Interviewer: The target is a bacterial MOSC domain-containing protein: MQEQERAEITIEKGITGDLRGSQAGRQITILCESSWQNTCDEVNTELPWTTRRVNLLVDGVEFGEGDVGKTIRIGEVRLEITQETYPCSLMDKQHQGLRDALTPKWRGGVCCNVLSAGSIQVGDRVEID

The starting antibody Fv, numbered sequentially along each chain, is: VH: QVQLRESGPGLVKPSQTLSLTCTVSGDSVNKGNVIWNWIRQRPGRGLEWIGYILNGEFINYNPSLRSRIAISLETAKNQLSLRLSSVSAADTAIYYCARETLIIREEESTLAIEFWGQGTLVTVSS VL: DIQMTQSPSSLSASVGDRVTITCRASHNIRNDLNWYQQKPGKAPKLLIYAASNLQSGVPSRFSGSGSRTDFTLTISSLQPEDFAAYYCQQDDSRSDTFGQGTRLEIK

Computed backbone of the complex, before any changes:
């Protein structure tokens, strides 16, 4: 997975080019930078966040079960949090213990539906209602 | 369509190195989050996992064979390679390359080996 | 190391029979268990993934169940084309360990 500076988000397909983006309940996946750092600290290694294979990395917010149904705003884009993103065994194929380290406290990230489309870029402000 | 085909010598002498290639068509061996596996089946025996390479970077081998295995990708030729050193008659088998992929499910994905080559027989004999 | 033990190692049955094959893991593998069918002279074919999910194109007479350490593949009404070897495989760890296999023969 390669990092990108900009992305186009659509109601129909999530991030342009993402094979999972049309799947209801899981159009966009978001990882919190603090969660990723805590995970890497727990397994005592430094891995790029793209190891998690989520669409967006965000800073300054954290997610939990109480946030289901809330809206994430990034410019004109609106995303509805639907559930946590469950880690699977692909995580351990990359580093032993990574799956378990991602499991508590929704560290693995959240899944979202797209409520409104738009363009986003690195550095955009992220807010939760 | 993704297709995999194993190739290499059909006969290898004891103590030599077995070298196989798997040619991939219809997709790139350098595709992210795809796990490339080697699996063998000795005569009259079941399937035995040899090892994998993931993202060209993460490698793991069957502990019973680890000291003798090297798996790599040759991206210029779109190939997966297996080397098995110091072979004996016990290494006579059909060798498969296989692609392990994420099967996308509603809320979580899972791994399974969806694509298999047809297999190639390697005989170790003097 | 996670060991996978299949039972039985071979089995004879008639067309129309209900067939059950079991697979036991030495450790808790959640639902990270796949089932494969291998016909003579052919490469293995994925039947069931994540313990109970049918792969596309697999007949509904095949089903899988179980979790943690004990798993079952069931063929509800055996057909002539089901004569094959069957393998379970775990993908919970960094290894892709297979069971020893079950050879299903037609009486």
């Amino acid at each position: 997975m390669q990092e990108q500076e900009r992305a186009e988000i659509t109601i129909e397909k999530g991030i342009t080019g993402d094979l999972r983006g049309s799947q209801a309940g899981r159009q966009i996946t978001i990882l919190c930078e603090s969660s990723w750092q805590n995970t890497c600290d727990e397994v005592n290694t430094e891995l790029p966040w793209t190891t998690r294979r989520v669409n967006l990395l965000v800073d300054g917010v954290e997610f939990g079960e109480g946030d289901v149904g809330k809206t994430i705003r990034i410019g004109e884009v609106r995303l509805e949090i639907t559930q946590e993103t469950y880690p699977c065994s692909l995580m351990d194929k990359q580093h032993q213990g990574l799956r378990d380290a991602l499991t508590p406290k929704w560290r693995g990230g959240v899944c979202c539906n797209v409520l409104s489309a738009g363009s986003i870029q690195v550095g955009d402000r992220v807010e939760i209602d | 369509q993704v297709q995999l085909r194993e190739s290499g010598p059909g006969l290898v002498k004891p103590s030599q190195t077995l070298s196989l290639t798997c040619t991939v068509s219809g997709d790139s061996v350098n595709k992210g989050n795809v796990i490339w596996n080697w699996i063998r089946q000795r005569p009259g025996r079941g399937l035995e996992w040899i090892g994998y390479i993931l993202n060209g970077e993460f490698i793991n081998y069957n502990p019973s064979l680890r000291s003798r295995i090297a798996i790599s990708l040759e991206t210029a030729k779109n190939q997966l390679s297996l080397r098995l050193s110091s072979v004996s008659a016990a290494d006579t088998a059909i060798y498969y390359c296989a692609r392990e992929t994420l099967i996308i499910r509603e809320e979580e994905s899972t791994l399974a080996i969806e694509f298999w080559g047809q297999g190639t027989l390697v005989t170790v004999s003097s | 190391d996670i060991q996978m033990t299949q039972s039985p190692s071979s089995l004879s049955a008639s067309v129309g029979d209900r067939v059950t094959i079991t697979c036991r893991a030495s450790h808790n593998i959640r639902n990270d268990l796949n089932w494969y069918q291998q016909k003579p002279g052919k490469a293995p074919k994925l039947l069931i993934y994540a313990a109970s999910n049918l792969q596309s194109g697999v007949p509904s007479r095949f089903s899988g169940s179980g979790s943690r350490t004990d798993f079952t593949l069931t063929i509800s009404s055996l057909q002539p084309e089901d004569f094959a070897a069957y393998y379970c495989q775990q993908d919970d760890s960094r290894s892709d360990t297979f069971g020893q296999g079950t050879r299903l023969e037609i009486k």

Designer: All structures and outcomes here are computed predictions rather than measurements.

Interviewer: Is heavy-chain Glu107 to Gly, in CDR-H3, a gain, a loss or neutral?

Designer: Neutral, as predicted. Glutamate only grazes target Gln83 and Tyr86. Glycine's backbone hydrogen-bonds to target Arg26, but the starting design remains the current lead.

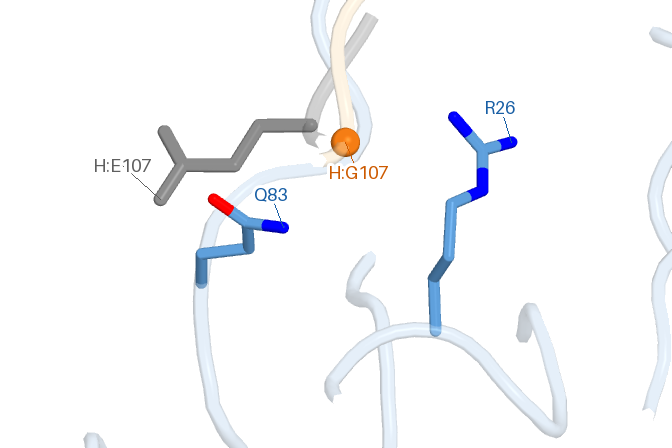
Heavy-chain Glu107 to Gly near target Arg26 and Gln83, with old side chains gray, new ones orange and target residues blue. The close-ups each come from a single predicted structure, whose polar contacts are dashed; only those that persist from model to model count as bonds in the text.

Interviewer: Is binding preserved, improved or reduced with heavy-chain Leu102 to Val plus light-chain Asp91 to Glu and Arg94 to Lys?

Designer: Preserved, in the model. Val102 loosens contact with target Leu90, and Lys94 with target Asp92 and Gln96. Glu91 adds hydrogen bonds to target Ser89 and Lys93, perhaps compensating.

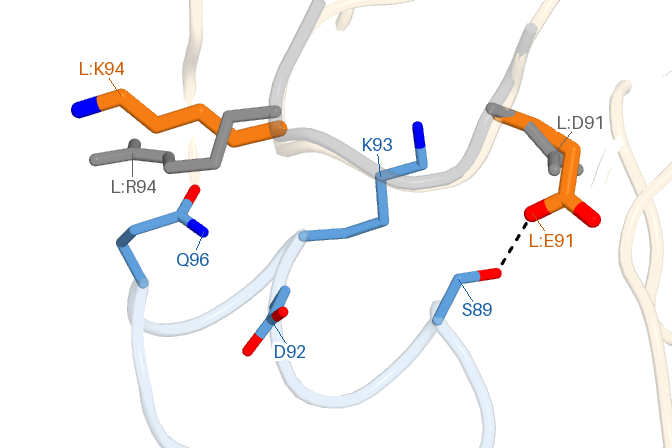
Light-chain Arg94 to Lys and Asp91 to Glu beside target Ser89, Asp92, Lys93 and Gln96.

Interviewer: Does light-chain Asp91 to Phe, in CDR-L3, compromise recognition?

Designer: No, predicted recognition is unaffected. A backbone hydrogen bond to target Ser89 gives way to packing against that residue, apparently an even trade.

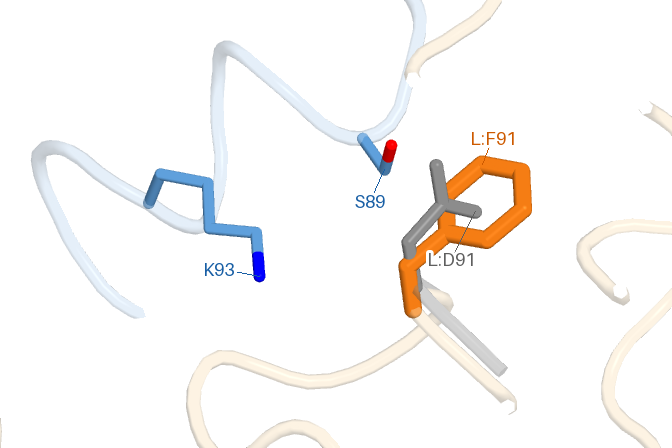
Light-chain Asp91 to Phe beside target Ser89 and Lys93.

Interviewer: How would you label heavy-chain Ile104 to Trp, Glu107 to Gly and Glu108 to Lys together?

Designer: A predicted gain, and this becomes the current lead. Isoleucine rests against target Arg20, whereas tryptophan lies against target Gln23 and Arg26, whose flat side-chain ends suit an aromatic ring. Gly107's backbone bonds to target Gln83, and Lys108 firms up a faint contact with target Tyr86. Gly107 alone was neutral, but this trial cannot apportion the credit.

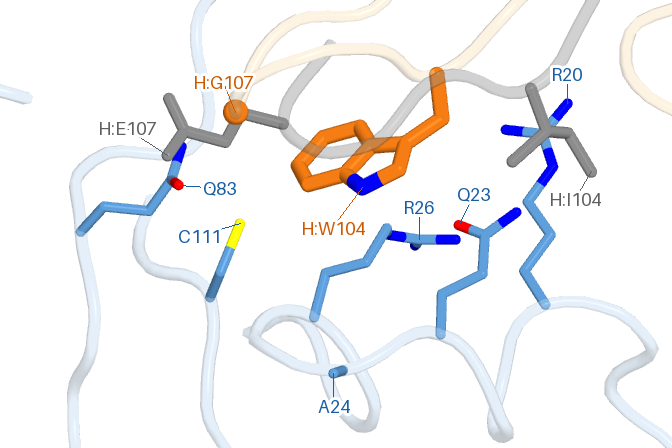
Heavy-chain Ile104 to Trp and Glu107 to Gly among target Arg20, Gln23, Arg26 and Gln83.

Interviewer: What happens to binding after light-chain Asp92 to Asn?

Designer: It is predicted to hold. The salt bridge to target Arg99 disappears, while light-chain Ser95 gains a backbone bond to target Lys93. That bridge seems dispensable, though the current lead keeps aspartate.

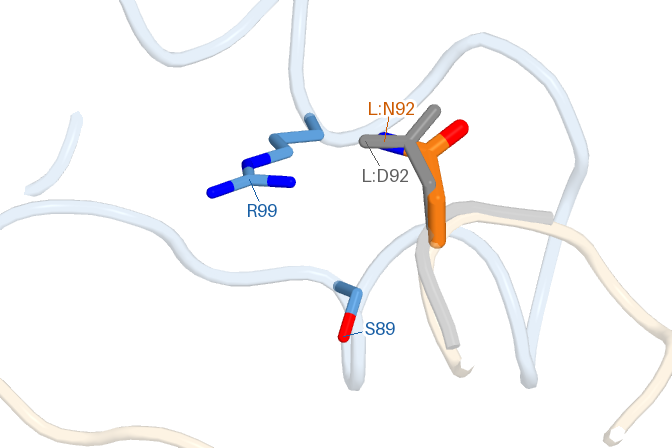
Light-chain Asp92 to Asn near target Ser89 and Arg99.

Interviewer: Does heavy-chain Trp104 to Glu hurt recognition?

Designer: Yes, modelled recognition suffers. Glutamate forms a salt bridge with target Arg20 but abandons target Gln23 and Arg26, and heavy-chain Gly107 loses its bond to target Gln83. A broad ring seems worth more here than a complementary charge.

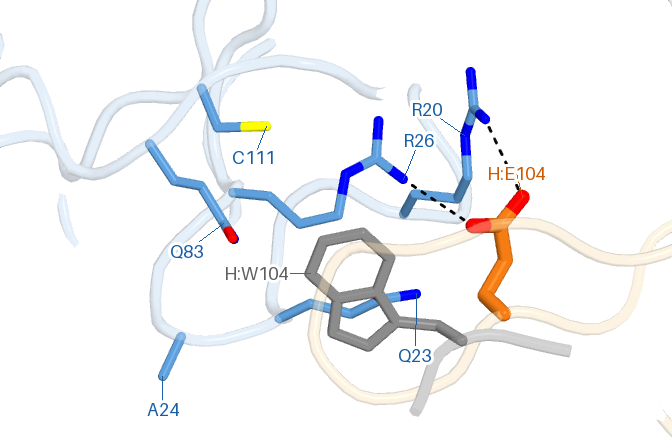
Heavy-chain Trp104 to Glu among target Arg20, Gln23, Arg26 and Gln83.

Interviewer: Gain, loss or neutral for heavy-chain Lys31 to Glu and Leu102 to His, with light-chain Asp91 to Met?

Designer: A large predicted loss. Glu31 drops a faint contact with target Leu19, Met91 keeps the backbone bond to target Ser89, and His102 touches target Cys88 as well as Leu90. Elsewhere, CDR-H3 loses contacts with target Gln23, Gln83 and Tyr86. The polar histidine may unsettle that loop, but no replacement is isolated.

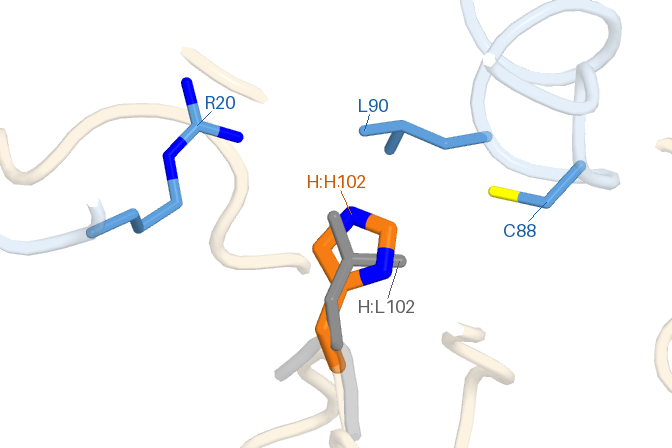
Heavy-chain Leu102 to His near target Arg20, Cys88 and Leu90.

Interviewer: Is binding preserved, improved or reduced by heavy-chain Trp104 to Glu with light-chain Asp91 to Ser?

Designer: Reduced, the model says. Ser91 retains the backbone bond to target Ser89. Glu104 now hydrogen-bonds to target Gln23 and pairs with target Arg53, which loses its bond to heavy-chain Asn33. Since Glu104 also fares worse alone, removing the ring is the likelier cause.

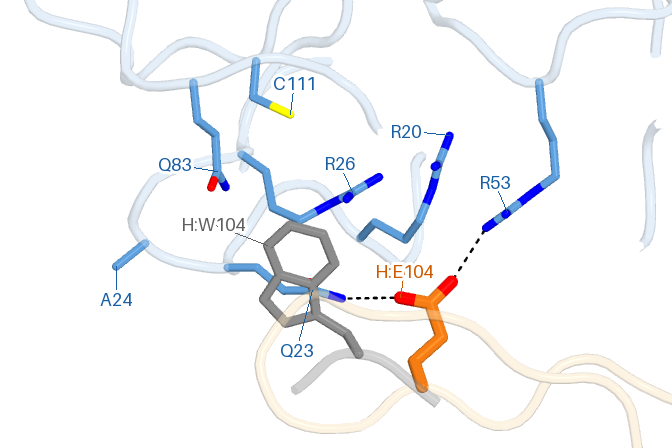
Heavy-chain Trp104 to Glu near target Arg20, Gln23, Arg26 and Arg53.

Interviewer: Does heavy-chain Asn55 to Asp, in CDR-H2, compromise recognition?

Designer: No, predicted recognition improves, and Asp55 joins the current lead. Asparagine only brushes target Arg53 and Gln94. Aspartate, similar in shape but negative, forms a salt bridge with Arg53, probably adding attraction without sacrificing packing. Light-chain Asp91 also gains bonds to target Ser89 and Lys93.

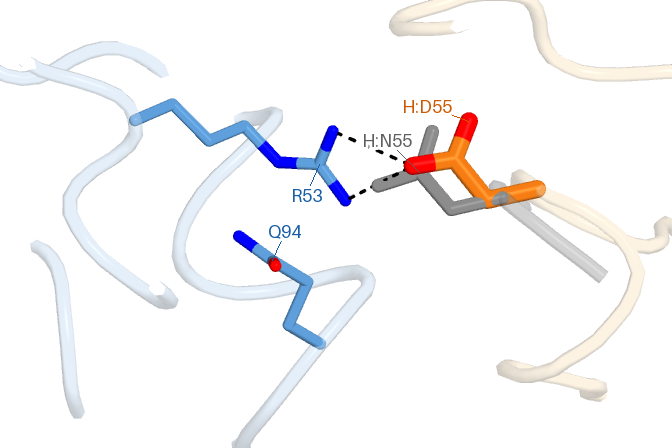
Heavy-chain Asn55 to Asp beside target Arg53 and Gln94.

Interviewer: What is the label for heavy-chain Tyr52 to Trp, Glu100 to Trp and Trp104 to Gln?

Designer: A large loss, as computed. Both new tryptophans lean on target Lys93, but Tyr52's hydrogen bond to its backbone and Glu100's salt bridge to it are gone. Gln104 bonds to target Arg20 and still touches target Arg26, leaving target Gln23. Contacts with target Leu90 and Gln83 also lapse. Any of the three replacements could contribute.

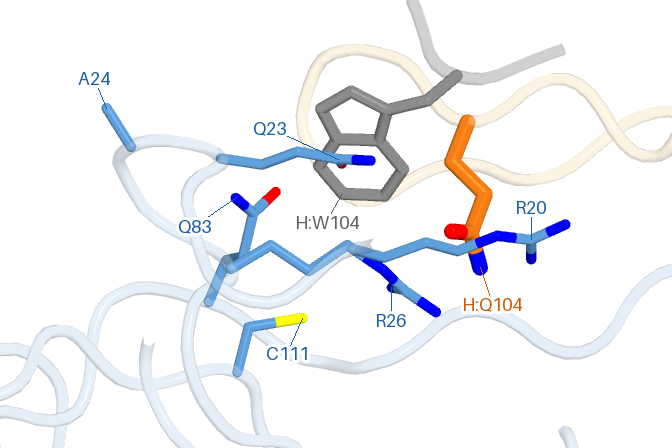
Heavy-chain Trp104 to Gln among target Arg20, Gln23, Arg26 and Gln83.

Interviewer: How does binding respond to heavy-chain Gly107 to Trp?

Designer: It is predicted to weaken. Glycine bonds to target Gln83 through its backbone. Tryptophan also bonds to Gln83 and presses against it and target Gly25, so the contacts don't explain the loss. Perhaps the loop accommodates this bulk poorly.

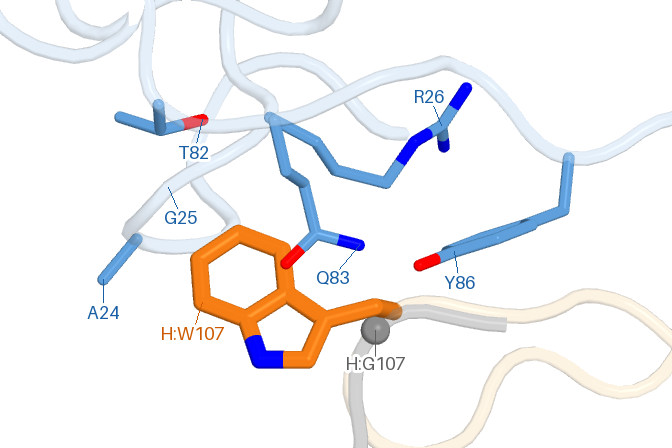
Heavy-chain Gly107 to Trp near target Gly25, Arg26, Gln83 and Tyr86.

Interviewer: Is recognition compromised by heavy-chain Leu111 to Met?

Designer: No, it is expected to be unaffected. Leucine touches target Leu90 and Lys93, and methionine keeps only Leu90. Either hydrophobic side chain seems adequate, and leucine stays.

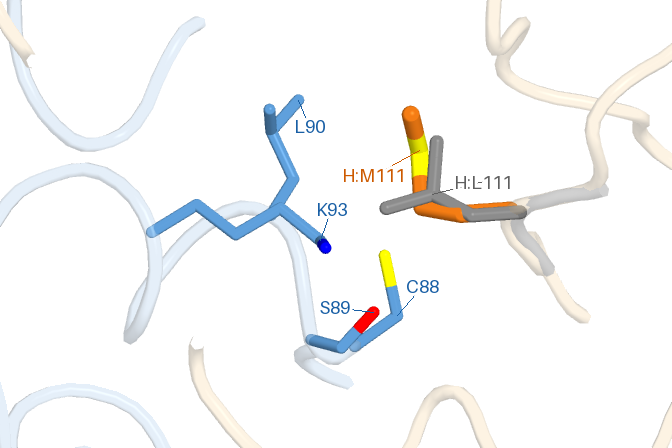
Heavy-chain Leu111 to Met near target Leu90 and Lys93.

Interviewer: Gain, loss or neutral for heavy-chain Ser109 to Asp with light-chain Asp91 to Phe?

Designer: A predicted gain, and both enter the current lead. At 109, a hydrogen bond to target Arg20 becomes a salt bridge, with added packing against target Cys88. Phe91 keeps the backbone bond to target Ser89 but gives up aspartate's side-chain bonds to it and target Lys93. Phe91 was neutral on the starting design, which points toward Asp109 without proving it.

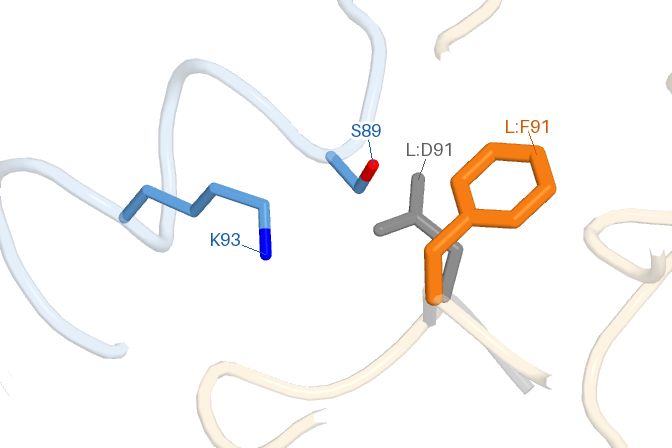
Light-chain Asp91 to Phe beside target Ser89 and Lys93.

Interviewer: Is binding preserved, improved or reduced with heavy-chain Asn33 to Gly and Lys108 to Arg?

Designer: Preserved, by prediction. Gly33, in CDR-H1, forfeits a hydrogen bond to target Arg53, while Arg108 lies against target Tyr86 as lysine does. Neither is carried forward.

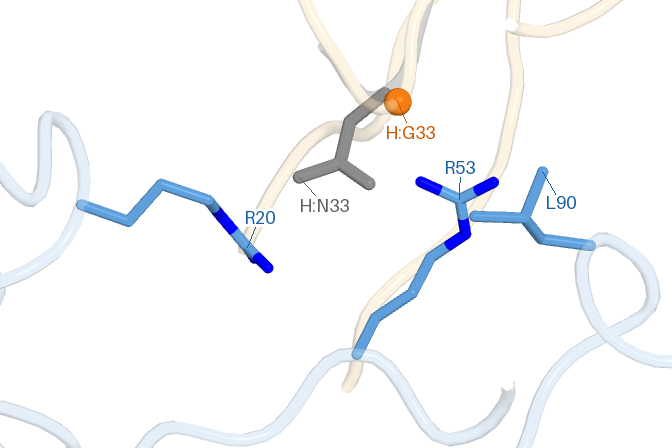
Heavy-chain Asn33 to Gly near target Arg20, Arg53 and Leu90.

Interviewer: Does heavy-chain Tyr52 to Val impair recognition?

Designer: No, modelled recognition is about the same. Valine loses tyrosine's packing and hydrogen bond with target Lys93. Heavy-chain Asn60 bonds to that lysine's backbone instead, and heavy-chain Leu54 reaches target Arg53, possibly compensating. Tyrosine stays.

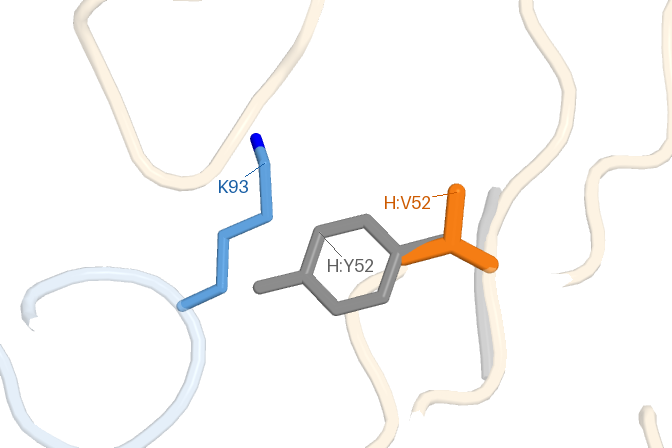
Heavy-chain Tyr52 to Val beside target Lys93.

Interviewer: How would you label heavy-chain Asp55 to Leu and Asp109 to Ser, with light-chain Arg30 to Met?

Designer: A large predicted loss. Salt bridges to target Arg53, Arg20 and Asp100 vanish, respectively. Met30 avoids arginine's like-charge approach to target Arg99 but hardly touches it. The lost charge pairs plausibly explain the drop, though their shares are unknown.

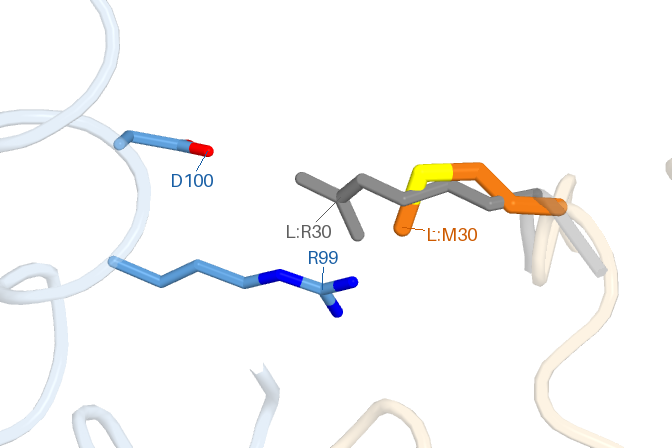
Light-chain Arg30 to Met near target Arg99 and Asp100.

Interviewer: Which design is best overall?

Designer: The one with heavy-chain Asp55, Trp104, Gly107, Lys108 and Asp109, plus light-chain Phe91. Its interface is confidently modelled, and it is predicted to bind far better than the start.

Its sequence is: VH: QVQLRESGPGLVKPSQTLSLTCTVSGDSVNKGNVIWNWIRQRPGRGLEWIGYILDGEFINYNPSLRSRIAISLETAKNQLSLRLSSVSAADTAIYYCARETLIWREGKDTLAIEFWGQGTLVTVSS VL: DIQMTQSPSSLSASVGDRVTITCRASHNIRNDLNWYQQKPGKAPKLLIYAASNLQSGVPSRFSGSGSRTDFTLTISSLQPEDFAAYYCQQFDSRSDTFGQGTRLEIK

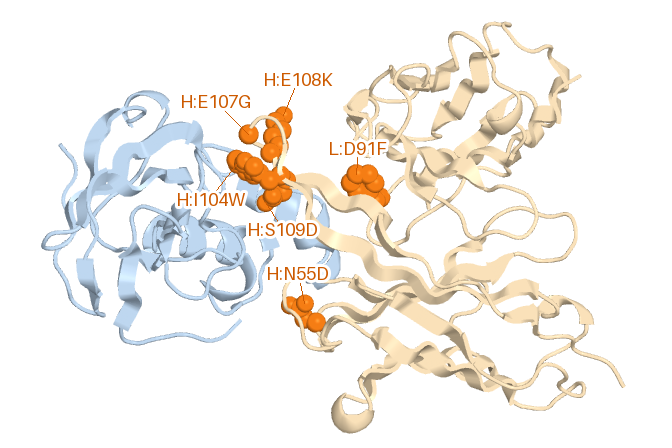
The final complex, with the target pale blue, the binder pale orange and side chains that differ from the start as orange spheres.

Interviewer: What does this target want from a binder?

Designer: The predictions favor acidic side chains at heavy-chain 55 and probably 109, facing target Arg53 and Arg20. They favor a broad aromatic at heavy-chain 104 against target Gln23 and Arg26, glycine at 107 beside target Gln83, and lysine or arginine at 108 against target Tyr86.

Hydrophobic heavy-chain Ile35, Leu54, Leu102 and Leu111 cover target Leu90 on its helix. Light-chain Arg30, Asp32 and Asp96 pair with target Asp100, Arg99 and Lys93, though none is varied alone. Light-chain 91 and 92 and heavy-chain 33 and 52 tolerate some change.

The predictions disfavor glutamate at heavy-chain 104, even when it finds a salt bridge, tryptophan at heavy-chain 107, and removing several charge pairs at once.